The starting design is a 72-residue minibinder that lays two helices against a YolD-like family protein from Virgibacillus.

Target: MQDRGTIKWTASTMMMPEQTAMLKKYFAETEHKEKPILDEQQLADINMKLQCALHNDLTVKVKHFKNHDYYHVKGKLKMINSKRCTLQLNDADHTEIAFENLLDVTVL

Starting design: SMEELQRIYFILLIAQLELLQAIKEAEASGDEEAAARLQEIMQENREAMNATLELMREVRRRERRRRRRRNQ

Backbone model:
């Protein structure tokens, strides 16, 4: 289904896909976050909260670094993979997080 | 280096969490001897974790002293 209004509208009123992609890339790059370096106290805090949550089968909120940004996920601890050095949560997506990308753990 | 020490800490943390799970399983099955042995291993692992944190503090103190000398 096509008419002259659609063609005209596409040419004059819609941004070119290439121009849109360039703008999105520019804004994404200016908003990239850096992976913070955790100090010894932050690492010890994560350790204690993970042990507490595992021992008591508690739900945690995990902040982690992924793709130049910070994300949060909630769930119970499901599995530890020592070969990949990852933590898997029992959330709907079964999120797997590398320990090196952990930023914060809050027991809920 | 700091990066190597942090990697060691995560390896020990993974071991700590796995030991905690193993202790829970041993206790649930009534295997008190296994649970006691695992608790001893977990204490040794905790001591290694604490030693690793102390090494990280020492490295950070050295880096702070180096930066002060360079800035003078």
């Amino acid at each position: 289904m096509q008419d002259r209004g659609t063609i005209k509208w596409t040419a004059s009123t819609m941004m070119m896909p290439e121009q849109t992609a360039m703008l999105k890339k520019y804004f994404a790059e200016t908003e990239h976050k850096e992976k913070p370096i955790l100090d010894e106290q932050q690492l010890a805090d994560i350790n204690m909260k993970l042990q507490c949550a595992l021992h008591n089968d508690l739900t945690v909120k995990v902040k982690h670094f992924k793709n130049h940004d910070y994300y949060h996920v909630k769930g119970k601890l499901k599995m530890i993979n020592s070969k990949r050095c990852t933590l898997q949560l029992n959330d709907a997506d079964h999120t797997e997080i590398a320990f090196e990308n952990l930023l914060d753990v809050t027991v809920l | 280096s700091m990066e190597e020490l942090q990697r060691i800490y995560f390896i020990l943390l993974i071991a700590q969490l796995e030991l905690l799970q193993a202790i829970k399983e041993a206790e649930a099955s009534g295997d008190e001897e296994a649970a006691a042995r695992l608790q001893e291993i977990m204490q040794e692992n905790r001591e290694a974790m604490n030693a690793t944190l102390e090494l990280m503090r020492e490295v950070r103190r050295r880096e702070r002293r180096r930066r002060r000398r360079r800035n003078q």

On the binder's first helix, Phe10, Leu13, Ile14 and Leu17 gather around target Phe99, while Gln6 and Tyr9 supply hydrogen bonds. The second helix covers target Glu40, which forms a salt bridge with binder Arg60. Below, residues belong to the binder unless marked as the target's.

Nothing here was tested at the bench: structures and binding effects are all computed. Each design is built on, and compared with, the best so far, called the incumbent.

## Positions 17, 53, 56 and 57

Does p.Leu17Gln + p.Leu53Gln + p.Met56Phe + p.Arg57Phe help or hurt? It hurts predicted binding badly, and the binder has no reliable placement. Leu17 had nestled among target Leu50, Gln51, Leu54, Ile80 and Phe99, a mostly oily patch that probably suits glutamine poorly. The other mutations all alter residues lying against target Glu40, so the blame cannot be assigned.

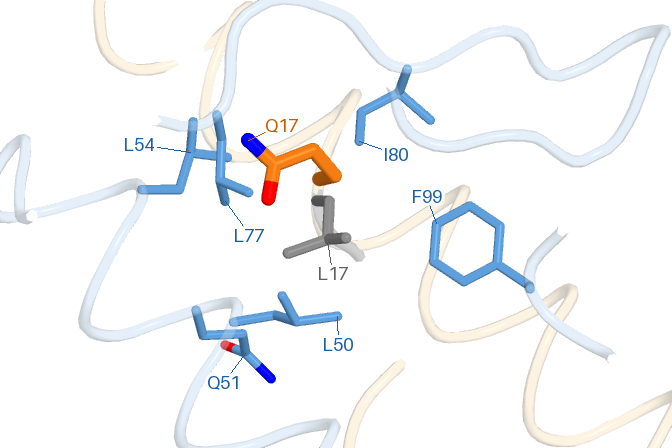
The p.Leu17Gln mutation laid onto the earlier pose near target Leu50, Leu54 and Phe99, with the old side chain gray, the new one orange and target residues blue. Each close-up shows one of several predicted models, with close polar atoms joined by dashes; a bond that most other predictions lack is treated as absent in the text.

## Positions 17, 18 and 53

How does p.Leu17Ile + p.Glu18Gln + p.Leu53Ile alter recognition of the target? Predicted recognition worsens. Ile17 keeps target Leu54 and Ile80 but loses Leu50, Gln51 and Phe99, perhaps because it branches closer to the backbone than leucine. Gln18 gains a hydrogen bond to target Ser82, and Ile53 still meets target Glu40.

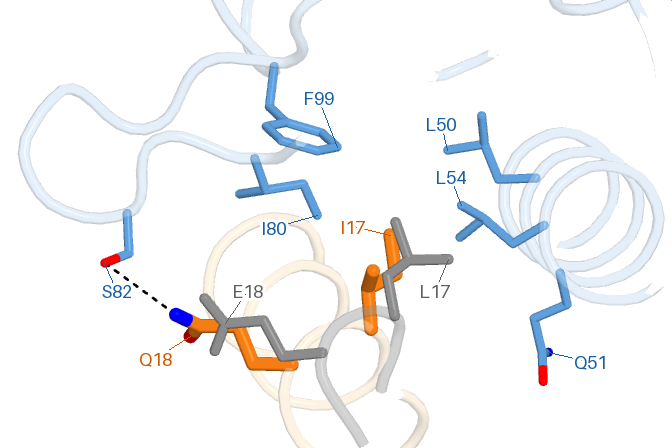
The p.Leu17Ile + p.Glu18Gln mutations with target Leu50, Leu54, Ile80, Ser82 and Phe99.

## Position 14

Is the effect of p.Ile14Ala on affinity positive, negative or null? Positive, in the model, and this design becomes the incumbent. Alanine still touches target Ser82, Cys85 and Phe99. Glu18 now rests against target Ser82 and hydrogen-bonds to its backbone, while Gln6 loses its bond to target Leu38. Removing isoleucine may let this stretch of helix seat better.

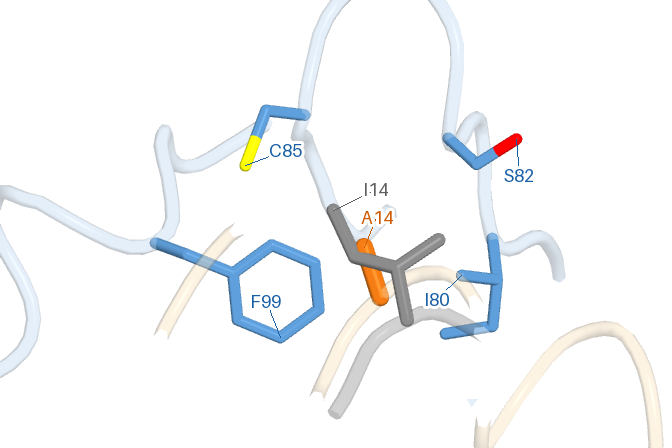
The p.Ile14Ala mutation with target Ser82, Cys85 and Phe99.

## Positions 3, 56 and 57

Is binding worse or better with p.Glu3Arg + p.Met56His + p.Arg57Lys? It is predicted to be better, and all three are carried forward. Where Glu3 had no lasting contact, Arg3 touches target Ile37 and hydrogen-bonds to the backbone of target Lys35. His56 bonds to the backbone of target Leu38, as methionine did not, and Gln6 regains its bond there. Lys57 stays against target Glu40. Engaging this loop's backbone plausibly helps, though no mutation is isolated.

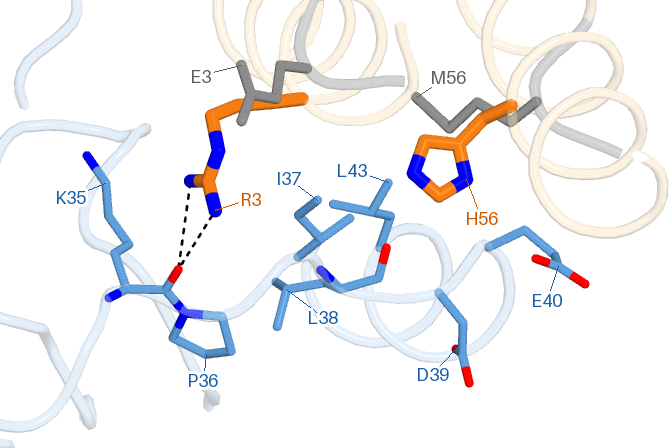
The p.Met56His + p.Glu3Arg mutations with target Lys35, Ile37, Leu38 and Asp39.

## Positions 6, 10, 18 and 56

Is the p.Gln6Met + p.Phe10Leu + p.Glu18Asp + p.His56Thr variant a stronger binder? No, it is predicted to be much weaker. Met6 and Thr56 both lose the hydrogen bonds to target Leu38, and the shorter Asp18 misses the backbone of target Ser82. Leu10 gives up target Leu43, Ile46 and Leu102. Several anchors appear to loosen together.

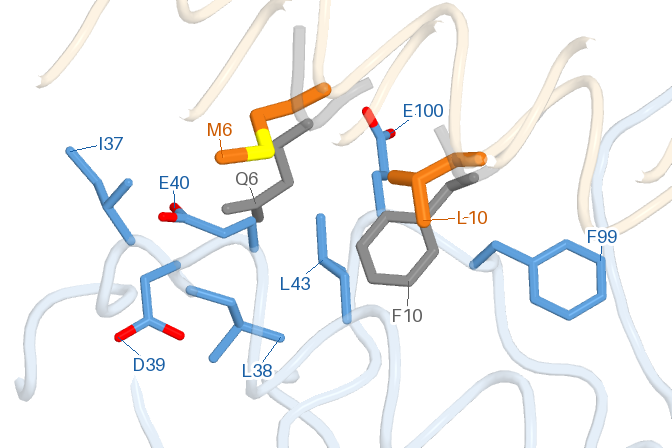
The p.Phe10Leu + p.Gln6Met mutations with target Leu38, Leu43, Phe99 and Glu100.

## Positions 10, 20 and 21

Does p.Phe10Tyr + p.Leu20Glu + p.Gln21Lys help or hurt? It hurts, by prediction. Tyr10 keeps phenylalanine's contacts and adds a hydrogen bond to the backbone of target Leu102. However, Glu20 loses target Leu54, and Lys21 loses target Leu54 and Ile80. Charged side chains may be poor partners for that nonpolar surface.

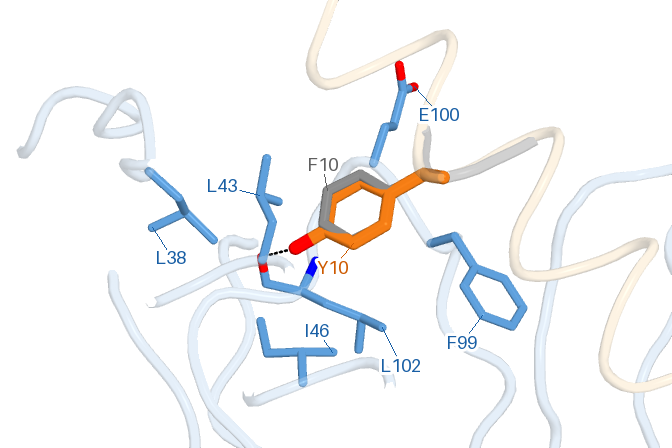
The p.Phe10Tyr mutation with target Leu43, Ile46, Phe99 and Leu102.

## Positions 4, 5, 46 and 52

How does p.Glu4Gly + p.Leu5Thr + p.Arg46Gln + p.Thr52Val change recognition? Modelled recognition improves, and this design takes over as incumbent. None of the old residues held the target steadily, and of the new ones only Gln46 does, hydrogen-bonding to target Gln51. Elsewhere, Gln6 gains a bond to the backbone of target Pro36, and Phe10 loses target Ile46. The new bonds may contribute, but indirect effects are also possible.

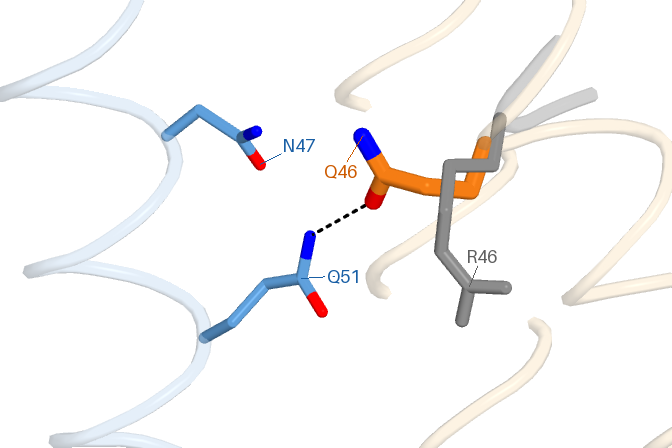
The p.Arg46Gln mutation with target Asn47 and Gln51.

## Positions 2, 18 and 53

Is the effect of p.Met2Tyr + p.Glu18Ile + p.Leu53Pro on affinity positive, negative or null? The computed effect is strongly negative. Tyr2 adds a hydrogen bond to target Leu38, but Ile18 cannot make glutamate's bonds to target Ser82. Pro53 loses target Leu43 and only grazes Glu40. Proline, which lacks a backbone NH, may also distort the second helix.

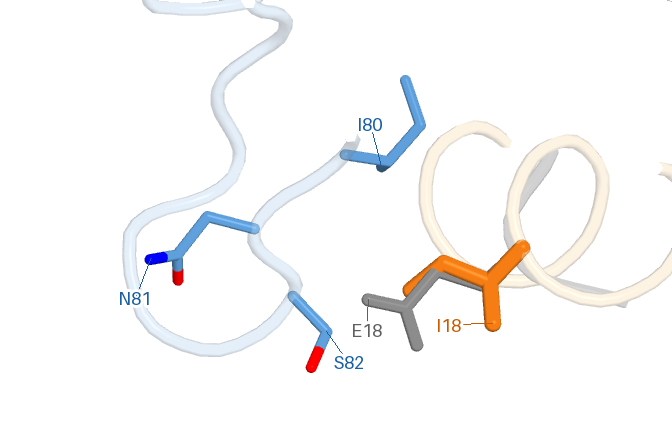
The p.Glu18Ile mutation with target Ile80, Asn81 and Ser82.

## Positions 3, 9, 10 and 57

Is binding worse or better with p.Arg3Glu + p.Tyr9Phe + p.Phe10Met + p.Lys57Arg? Neither; predicted binding is about unchanged, and the incumbent stays. Glu3 loses the backbone bond to target Lys35 but removes a close pairing of positive charges. Phe9 cannot hydrogen-bond to target Asn47, Met10 retains only target Phe99, and Arg57 still meets target Glu40. New bonds from Gln21 to the backbone of target Lys78 and Ile80 may offset the losses.

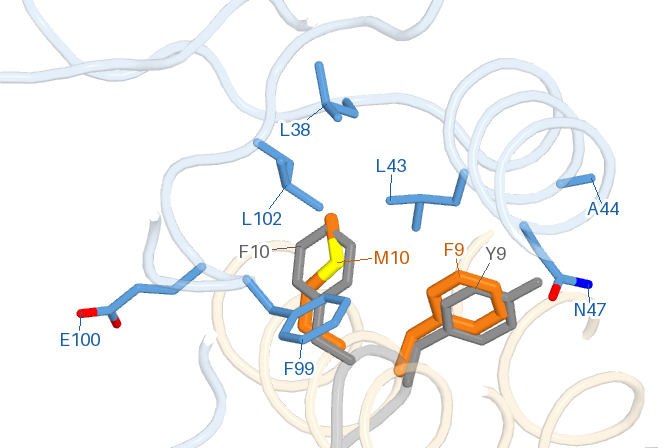
The p.Phe10Met + p.Tyr9Phe mutations with target Leu43, Asn47, Phe99 and Glu100.

## Positions 10, 13 and 49

Is the p.Phe10Ile + p.Leu13Trp + p.Met49Ile variant a stronger binder? No, the model makes it far weaker. Trp13 reaches more widely than leucine, adding target Ile46, Leu50 and Leu102 and a hydrogen bond to target Asn47. Yet Ile10 trades target Leu43 for Cys85, and both Tyr9 and Ile49 lose their close fit against target Asn47. The large ring may crowd its neighbours.

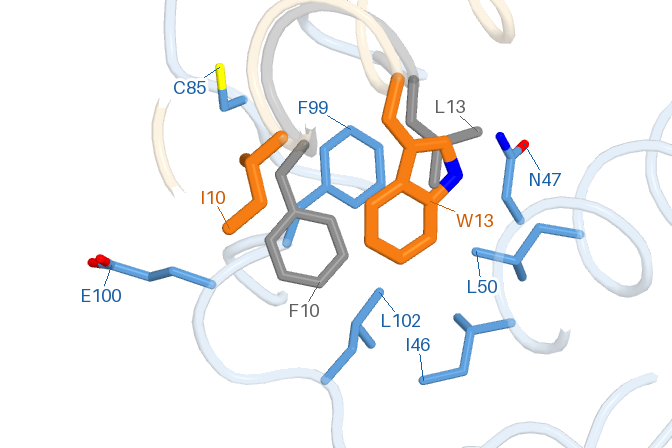
The p.Leu13Trp + p.Phe10Ile mutations with target Ile46, Asn47, Leu50 and Phe99.

## Positions 3, 15 and 57

Does p.Arg3Leu + p.Ala15Leu + p.Lys57Arg help or hurt? Neither, according to the prediction, so it is not kept. Leu3 sheds both the bond to target Lys35 and the like-charge pairing, which may cancel out. Leu15 only brushes target Ser82, as alanine did, and Arg57 takes lysine's place against target Glu40.

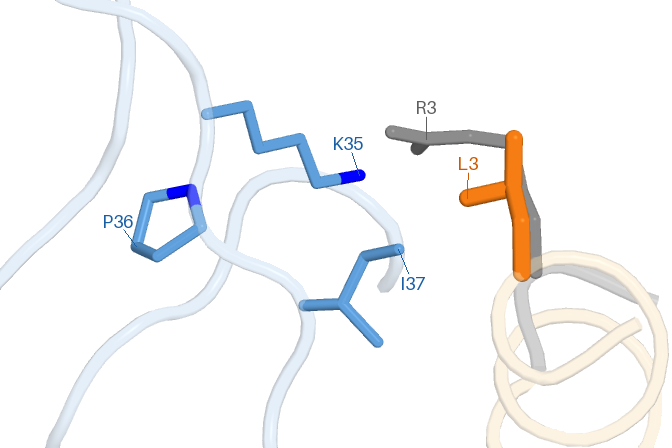
The p.Arg3Leu mutation with target Lys35, Pro36 and Ile37.

## Positions 3, 24 and 56

How does p.Arg3Glu + p.Lys24Tyr + p.His56Leu alter recognition? Predicted recognition worsens sharply. Leu56 loses histidine's bond to target Leu38 and its contacts with target Asp39 and Glu40. Glu3 disengages, and Gln6 loses its backbone bonds. Tyr24 exchanges a bond to target Leu54 for one to His55. Since Glu3 was tolerated earlier, losing His56 is a likelier cause, though it is not isolated.

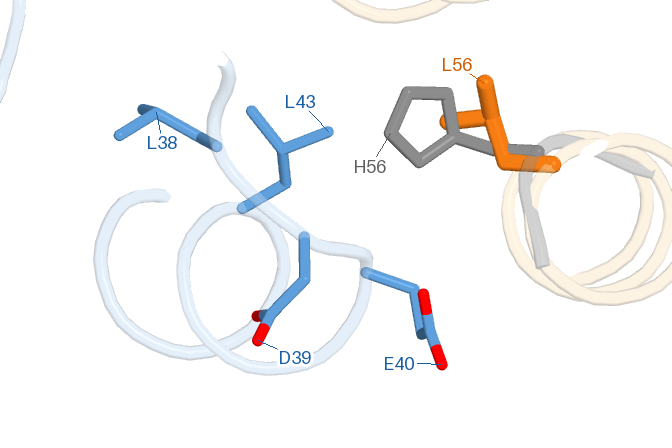
The p.His56Leu mutation with target Leu38, Asp39, Glu40 and Leu43.

## Positions 11, 24 and 46

Is the effect of p.Ile11Arg + p.Lys24Gln + p.Gln46Ser on affinity positive, negative or null? Essentially null in the model, leaving the incumbent in place. Arg11, like isoleucine, scarcely reaches target Cys85. Gln24 drops the hydrogen bond to target Leu54, and Ser46 drops the one to target Gln51. Both bonds seem dispensable, so Gln46's bond alone is unlikely to explain the earlier gain.

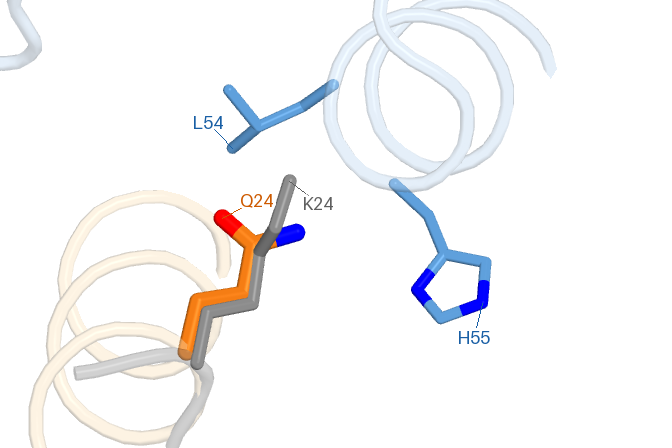
The p.Lys24Gln mutation with target Leu54 and His55.

## Positions 6, 17, 20 and 60

Is binding worse or better with p.Gln6Phe + p.Leu17Val + p.Leu20Ala + p.Arg60His? It is predicted to be much worse, and the binder shifts on the target. Phe6 replaces hydrogen bonds to the target loop with packing. Val17 keeps only target Leu54, Ala20 falls out of contact, and His60 loses the salt bridge to target Glu40. Weakening both ends of the interface probably allows the shift.

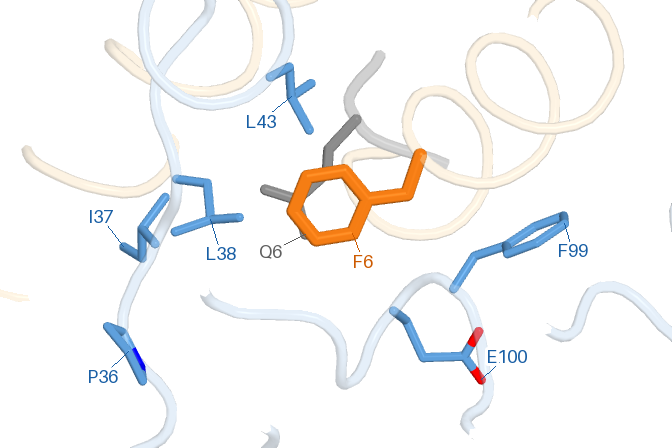
The p.Gln6Phe mutation with target Pro36, Leu38, Leu43 and Glu100.

## Valine at position 14

Is the p.Ala14Val variant a stronger binder? No, it is expected to bind about as well, and alanine stays. Valine touches the same target Ser82, Cys85 and Phe99, while Gln21 slips off target Leu54. The site appears to have room for a little more bulk without rewarding it.

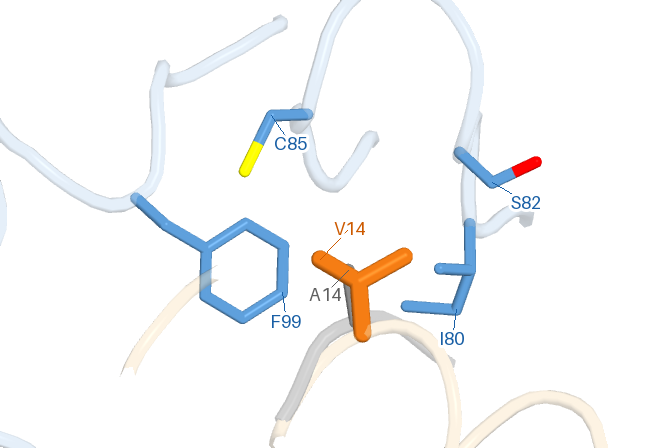
The p.Ala14Val mutation with target Ser82, Cys85 and Phe99.

## Positions 13, 17 and 18

Does p.Leu13Ile + p.Leu17Ile + p.Glu18Asp help or hurt? It hurts computed binding. Both isoleucines lose target Phe99, and Ile17 again loses target Leu50 and Gln51. Asp18 keeps a side-chain bond to target Ser82 but misses its backbone. All three replacements seem to lack the reach of the originals.

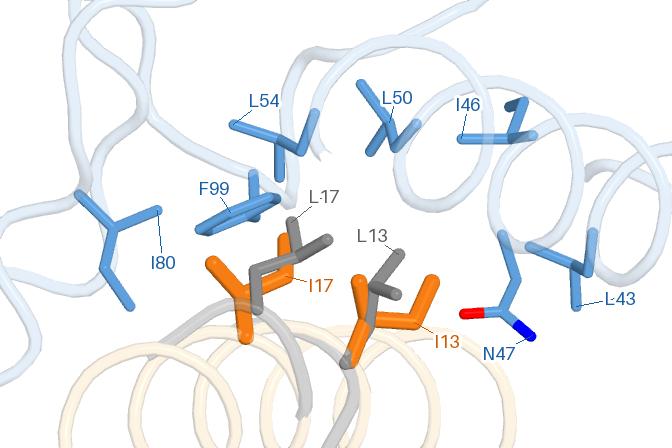
The p.Leu17Ile + p.Leu13Ile mutations with target Asn47, Leu50, Leu54 and Phe99.

## Methionine at position 14

How does p.Ala14Met change recognition? Predicted recognition is about unchanged, so the incumbent stands. Met14 adds target Ile80 to alanine's contacts, while Leu13 loses target Phe99 and Glu18 loses its bond to the backbone of target Ser82. With valine and methionine both tolerated, size alone cannot explain why isoleucine fared worse, and the contacts leave this unresolved.

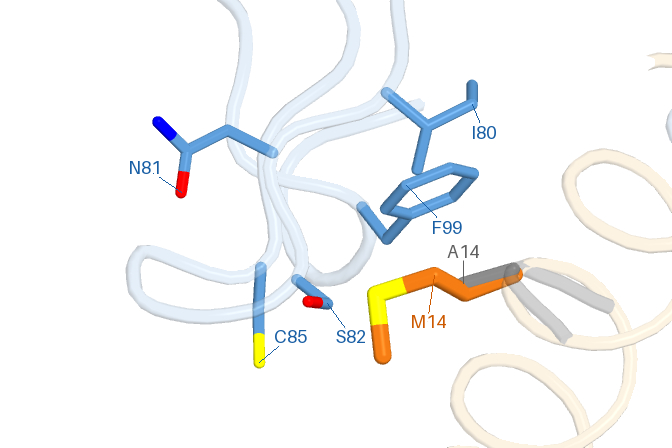
The p.Ala14Met mutation with target Ile80, Ser82, Cys85 and Phe99.

## What the target wants

The best design carries p.Glu3Arg + p.Glu4Gly + p.Leu5Thr + p.Ile14Ala + p.Arg46Gln + p.Thr52Val + p.Met56His + p.Arg57Lys. It is predicted to bind far better than the start, with a confidently modelled interface.

Final design: SMRGTQRIYFILLAAQLELLQAIKEAEASGDEEAAARLQEIMQENQEAMNAVLELHKEVRRRERRRRRRRNQ

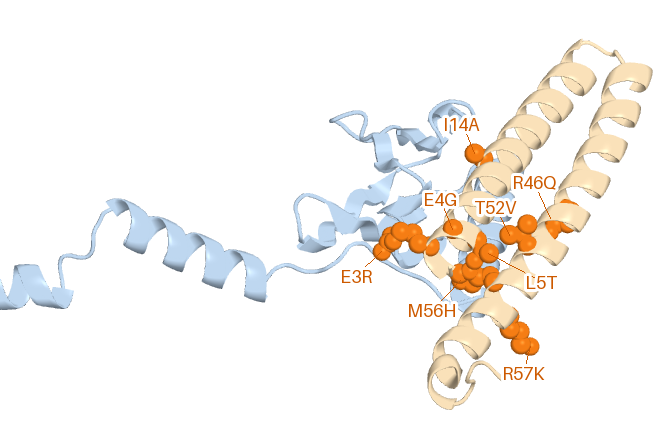
The final complex, with the target pale blue, the binder pale orange and side chains that differ from the start as orange spheres.

The predictions favor a nonpolar core around target Phe99, with Leu13, Leu17 and Phe10, although methionine at 10 is tolerated in one combination. Leu20 extends this core to target Leu54. At position 14, the only one changed on its own, alanine beats isoleucine, and valine or methionine does about as well as alanine.

Around the core, they favor polar side chains that reach the target's backbone: Gln6 and His56 at target Leu38, and Glu18 at target Ser82. Leu53 and Arg60 are worth keeping against target Glu40. Positions 3, 11, 15, 24, 46 and 57 appear more forgiving.

The weaker predicted binders all combine mutations, so the warnings are inferences. They argue against polar or β-branched residues at 17, tryptophan or isoleucine at 13, charges at 20 and 21, proline at 53, and replacements at 6, 18 or 56 that give up the hydrogen bonds to the target's backbone.